The binder covers a patch of a bacterial acetyltransferase formed by a tryptophan-bearing helix and neighboring loops rich in charged and aromatic residues. It is a 73-residue minibinder with three helices.

Target sequence: MIVRATIQDIEGITNIYNEAILDKNASADTKPVSVQSREWWFHAHKPNRPIYVLKDDRGEISAWCALGDYYPREAYHITAEVSIYVRKSARGKGVGKKILAYVLDIAPNFGIKNVIAVIFADNEASLGLFKNFGFKEWGKLPKVCDLGGDIKDVSILGKSLEDATEI

Starting binder sequence: MDEEYARLRHLAFEKFHQLEDENGLYLSAEIAGDALKEAFEELVAQLGGKYPSDEQILEMARKVFEEEKRLHQ

The binder's first two helices lie against the target helix running from Gln36 to Ala44, and the loop between them meets target Pro72 and Glu74. All structures and binding effects here are model predictions, not experimental findings. Each design is made from, and compared with, the template, meaning the best sequence so far.

## Design 1: R9Y

Binder Arg9, in helix 1, lies against target Glu39, Trp40 and His43, forming a salt bridge with Glu39 and a hydrogen bond to His43. With tyrosine here, predicted binding is greatly reduced. The binder can no longer be placed reliably, so its new contacts are unknown. A rigid ring may fit poorly where a flexible chain lay.

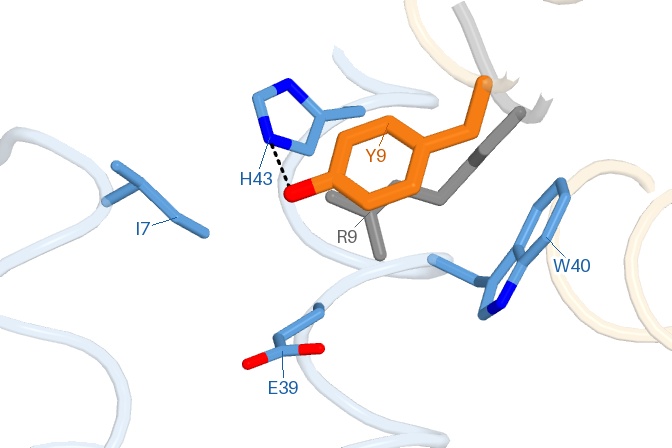
R9Y near target Glu39, Trp40 and His43, with the old side chain gray, the new one orange and target residues blue. Dashes in these pictures mark polar contacts in a single prediction; some don't hold up in repeat predictions, and the text doesn't count them.

## Design 2: F40V

Phe40, in the binder's helix 2, rests on target Trp40. Valine sharply reduces predicted binding. No dependable model of the complex results, but the short side chain probably cannot reach the tryptophan as the phenyl ring does.

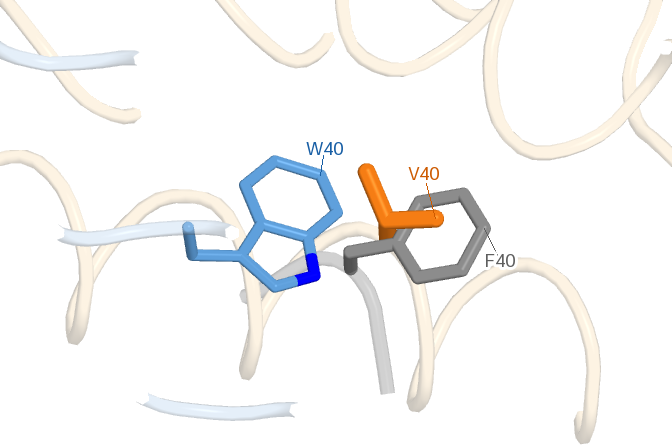
F40V beside target Trp40.

## Design 3: L36Y

Binder Leu36, a turn earlier in helix 2, also contacts target Trp40. Predicted binding is strongly reduced by the change to tyrosine. The binder's position becomes uncertain, perhaps because the larger, more polar side chain crowds the space around Trp40.

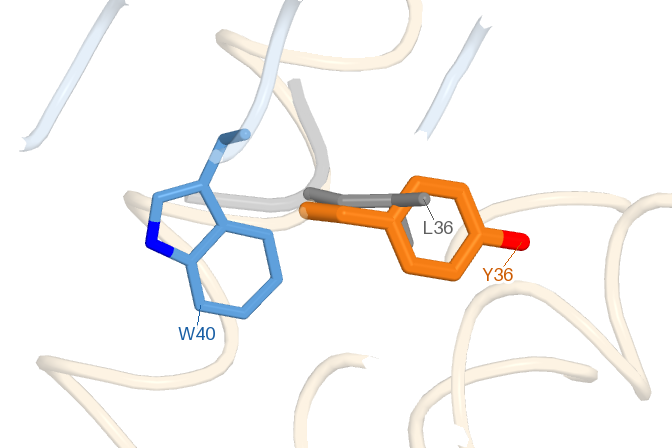
L36Y beside target Trp40.

## Design 4: R9K and G24R

Lysine replaces binder Arg9, the partner of target Glu39, Trp40 and His43, and arginine replaces loop Gly24, which shares a backbone hydrogen bond with target Glu74. Together they greatly reduce predicted binding, leaving no trustworthy arrangement to inspect. Lysine may not reproduce arginine's hydrogen bonding, or the loop may need glycine's flexibility; the effects cannot be separated.

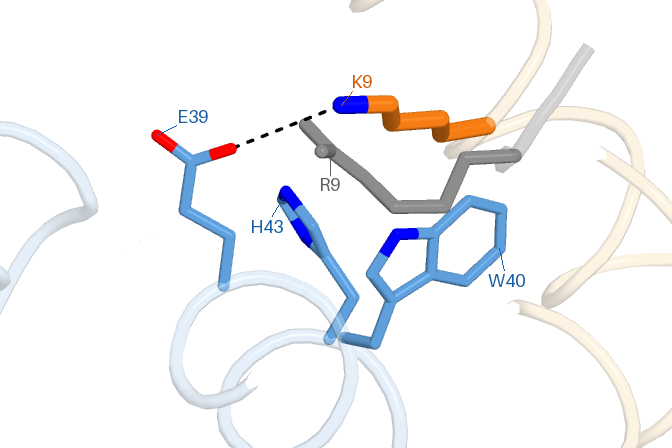
R9K with target Glu39, Trp40 and His43.

## Design 5: D34N and K37Y

Both mutations fall in binder helix 2, where Asp34 has no lasting target contact and Lys37 lies along target Gln36, Ser37 and Trp40. Predicted binding is improved, and this design becomes the template.

Tyr37 meets the same residues as the lysine, while Asn34 stays unengaged. Binder Tyr5 loses its hydrogen bond to target Gln36, and binder Tyr26 loses contact with target Lys46. An aromatic face may cover Trp40 better, although removing the charge at position 34 could also contribute.

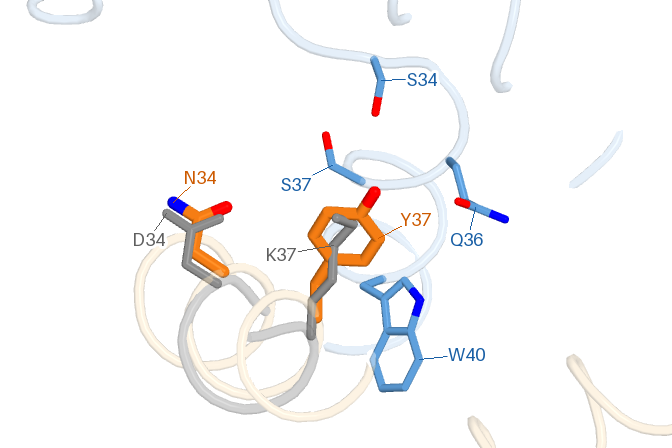
K37Y and D34N with target Ser34, Gln36, Ser37 and Trp40.

## Design 6: A12I and G33D

Binder Ala12 in helix 1 grazes target Trp40, and Gly33 in helix 2 lightly brushes target Trp40, Trp41 and Ala44. Enlarging both leaves predicted binding much reduced. The complex is too uncertain to assign contacts, but either side chain could hold the helices off the target.

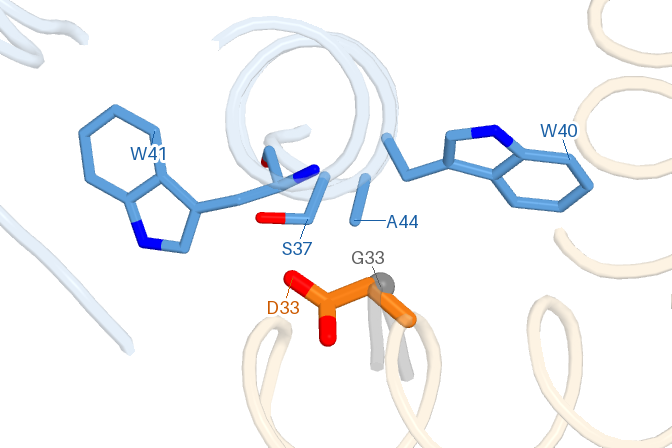
G33D with target Ser37, Trp40, Trp41 and Ala44.

## Design 7: F13I

Phe13, in binder helix 1, sits against target Trp40, His43 and Ala44. Isoleucine improves predicted binding and is carried forward. Ile13 keeps the same partners, while binder Ala12 now settles onto Trp40 and binder His17 hydrogen-bonds to the backbone of Ala44. The smaller hydrophobic residue may let helix 1 seat more closely.

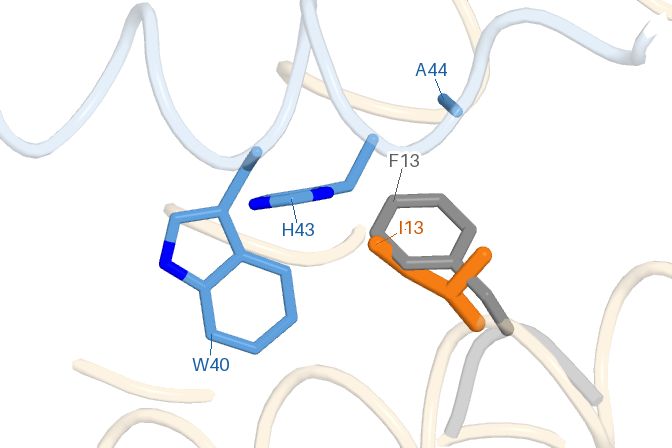
F13I against target Trp40, His43 and Ala44.

## Design 8: D21N

Binder Asp21, in helix 1, makes only glancing contact with target Lys46. Predicted binding is essentially unchanged with asparagine, so the template stands. Asn21 has no persistent partner, suggesting that the negative charge here adds little.

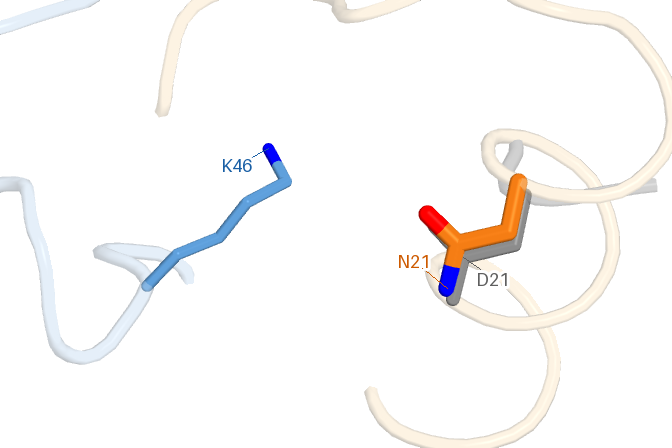
D21N near target Lys46.

## Design 9: E30D

Glu30, in binder helix 2, forms a salt bridge with target Arg38 and both touches and hydrogen-bonds to target Trp41. It also lies near the like charge of target Asp29. Shortening it to aspartate leaves predicted binding about the same, and the mutation is not kept. Asp30 preserves the Arg38 and Trp41 interactions without the close approach to Asp29, so either acid appears to serve.

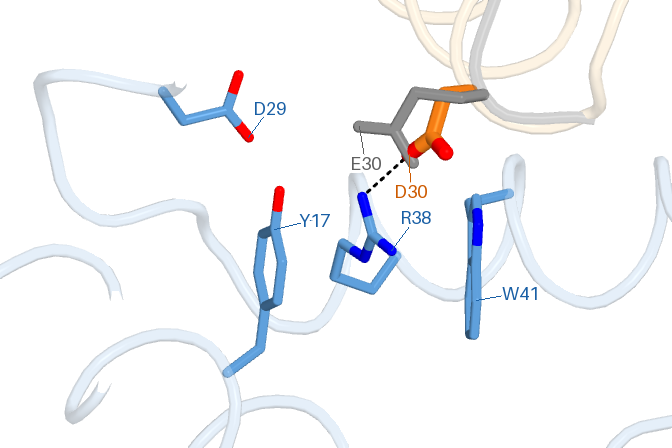
E30D among target Tyr17, Asp29, Arg38 and Trp41.

## Design 10: R9M

Methionine removes the charge of binder Arg9, which bonds to target Glu39 and His43 and leans on Trp40. Predicted binding is practically unchanged, and the template retains arginine.

Met9 contacts Trp40 and His43 without the polar bonds, and binder His10 now touches His43 too. The salt bridge thus seems dispensable in this template. Alongside R9Y, this suggests that a slender, flexible chain matters more than charge. It also casts suspicion on G24R in design 4, though that design had an earlier template.

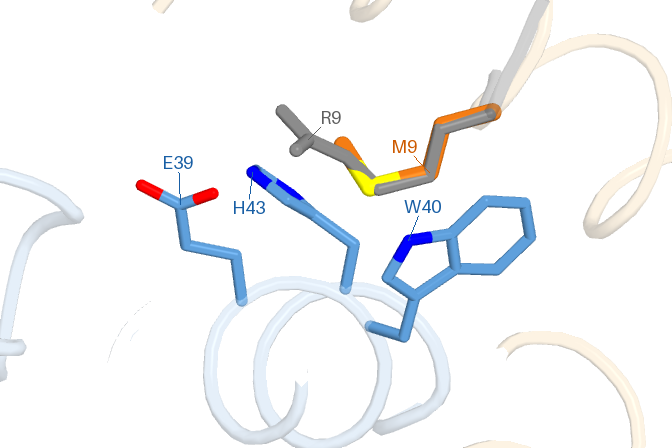
R9M with target Glu39, Trp40 and His43.

## Design 11: G33D

Binder Gly33, just within reach of target Trp40, Trp41 and Ala44, now changes to aspartate on its own. Predicted binding is severely reduced. Asp33 presses against both tryptophans and hydrogen-bonds to the Trp41 backbone, but burying a charge in this tight space probably costs more than those contacts return. This mutation could be enough to explain design 6, leaving the effect of A12I unknown.

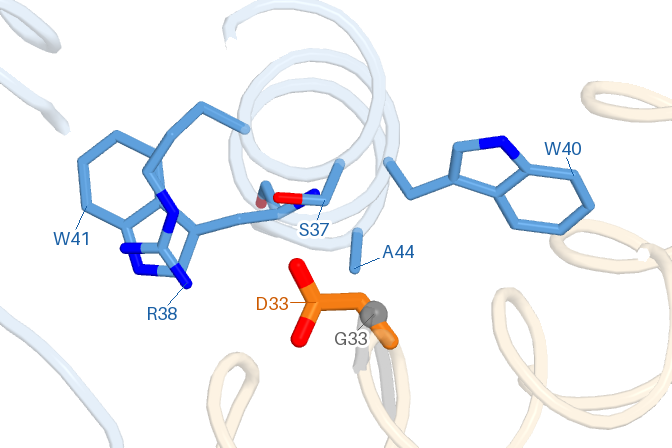
G33D among target Ser37, Arg38, Trp40, Trp41 and Ala44.

## Design 12: Y26L

Tyr26, in the binder loop, touches target Glu74 and makes a backbone-to-backbone hydrogen bond with target Pro72. With leucine, predicted binding is improved, and the mutation joins the template. Leu26 keeps both interactions and adds contact with target Asp69 and His77. Its compact, branched shape likely nestles into this target loop better than the long ring.

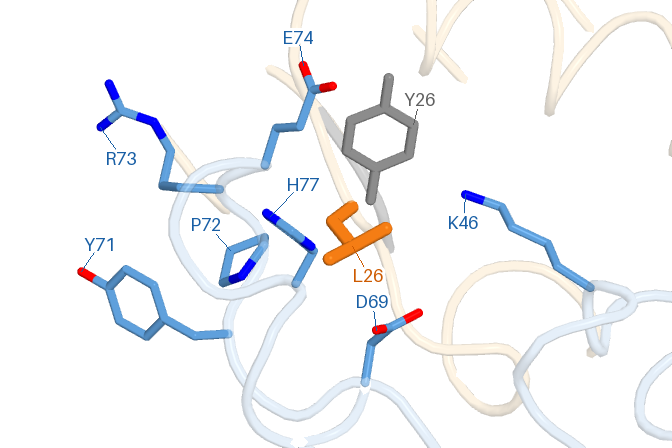
Y26L with target residues including Asp69, Pro72, Glu74 and His77.

## Design 13: A29Y and E30Q

In binder helix 2, Ala29 fits against target Ala44 and His45, while Glu30 engages target Arg38 and Trp41. The double mutation brings a large reduction in predicted binding.

Tyr29 meets target Asp69 instead, and Gln30 holds no stable contact. Binder Leu26 touches target Pro72 but loses its backbone bond there. A hydrogen bond from binder Tyr5 to target Gln36 and a salt bridge from binder Asp21 to target Lys46 do not compensate. The ring may displace the binder, the lost acid may loosen it, or both.

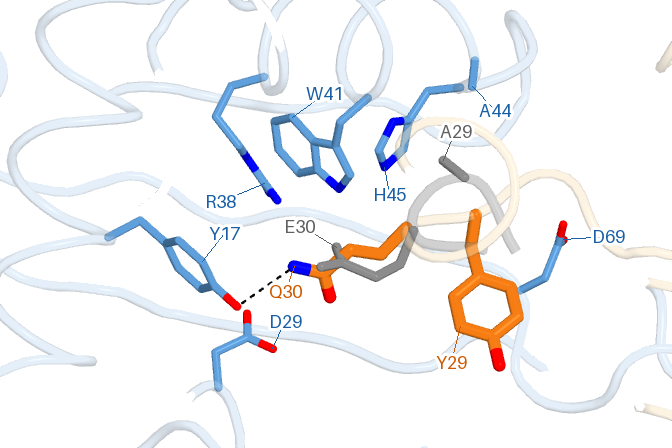
A29Y and E30Q with target Arg38, Trp41, Ala44, His45 and Asp69.

## Design 14: Y5L

Binder Tyr5, early in helix 1, contacts target Gln36 and Trp40 and hydrogen-bonds to the latter. Leucine makes no appreciable difference to predicted binding and is not adopted. Leu5 has no consistent target contact, while binder His72 gains a backbone hydrogen bond with target Arg73. The tyrosine's interactions may be minor, or the new bond may offset their loss.

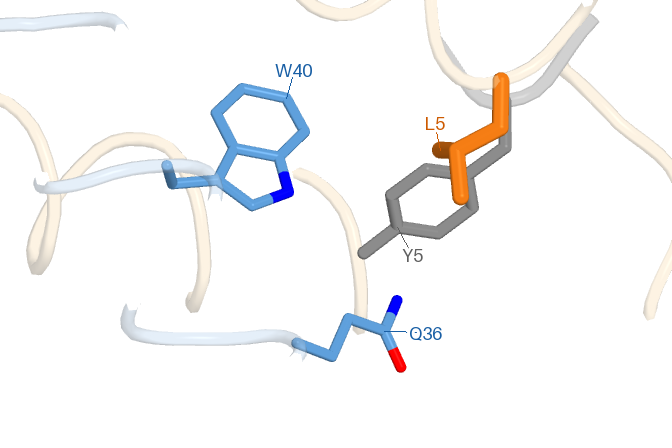
Y5L near target Gln36 and Trp40.

## Design 15: I13L

Binder Ile13, lying against target Trp40, His43 and Ala44, becomes its isomer leucine. Predicted binding holds roughly level, and isoleucine stays. Leu13 has the same partners, suggesting that size and hydrophobicity matter more here than where the chain branches.

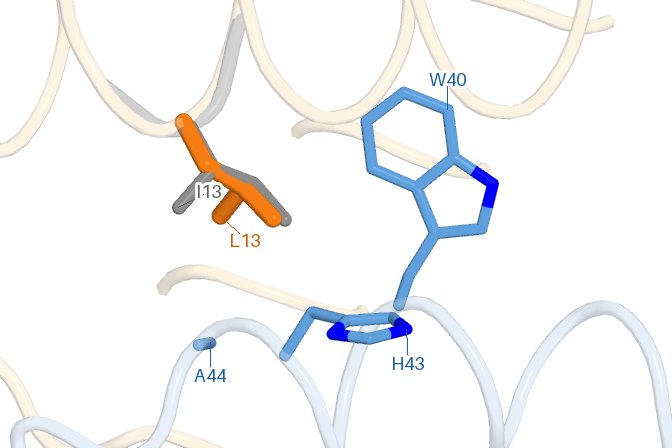
I13L against target Trp40, His43 and Ala44.

## Design 16: A32E

Ala32, in binder helix 2, only skims target Ala44. With glutamate, predicted binding is effectively unchanged, so the template is kept. Glu32 makes fuller contact with Ala44 but finds no charged partner, and its carboxylate can presumably remain in water.

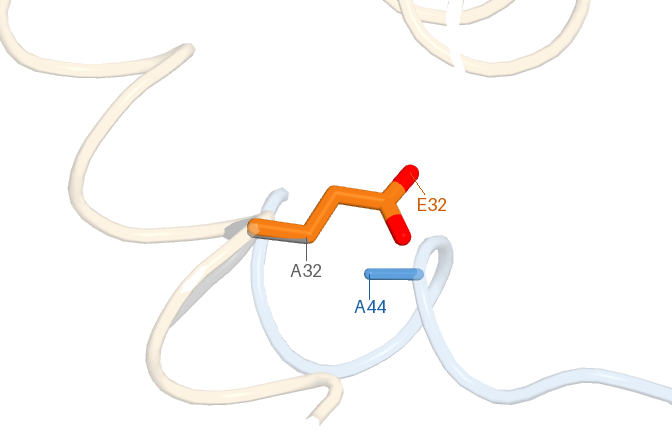
A32E beside target Ala44.

## The resulting binder

The best sequence overall is design 12, which carries F13I, Y26L, D34N and K37Y. Its predicted binding is greatly improved over the start, and its interface is modelled with confidence.

Final binder sequence: MDEEYARLRHLAIEKFHQLEDENGLLLSAEIAGNALYEAFEELVAQLGGKYPSDEQILEMARKVFEEEKRLHQ

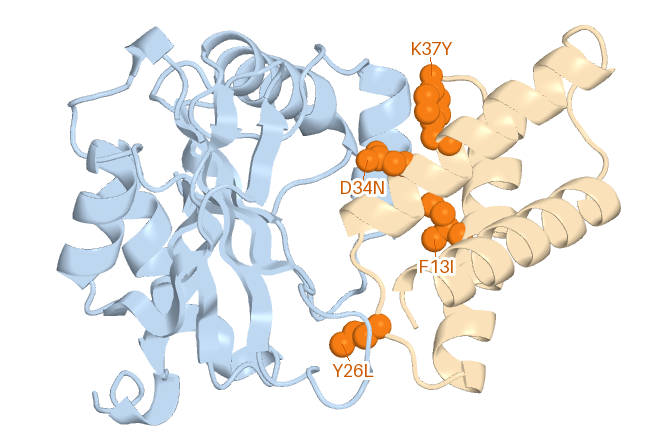
The whole final complex, with the target pale blue, the binder pale orange and side chains that differ from the start as orange spheres.

## What this target wants

The predictions favor a close hydrophobic fit around target Trp40. On the binder, that means a flexible arginine or methionine at position 9, isoleucine or leucine at 13, leucine at 36 and phenylalanine at 40. Tyrosine at 37 is favored too, though it was only tried together with Asn34.

Beyond this core, the models favor leucine at binder position 26 and retain backbone hydrogen bonds from binder Gly24 and Leu26 to target Glu74 and Pro72. Either acid at binder position 30 pairs with target Arg38 and Trp41. Binder positions 5, 21 and 32 tolerate the substitutions tried.

The predictions argue against tyrosine at binder position 9 or 36, valine at 40, and the pairs R9K with G24R and A29Y with E30Q. They also favor keeping glycine at 33, where aspartate adds contacts with the target's tryptophans yet greatly reduces predicted binding.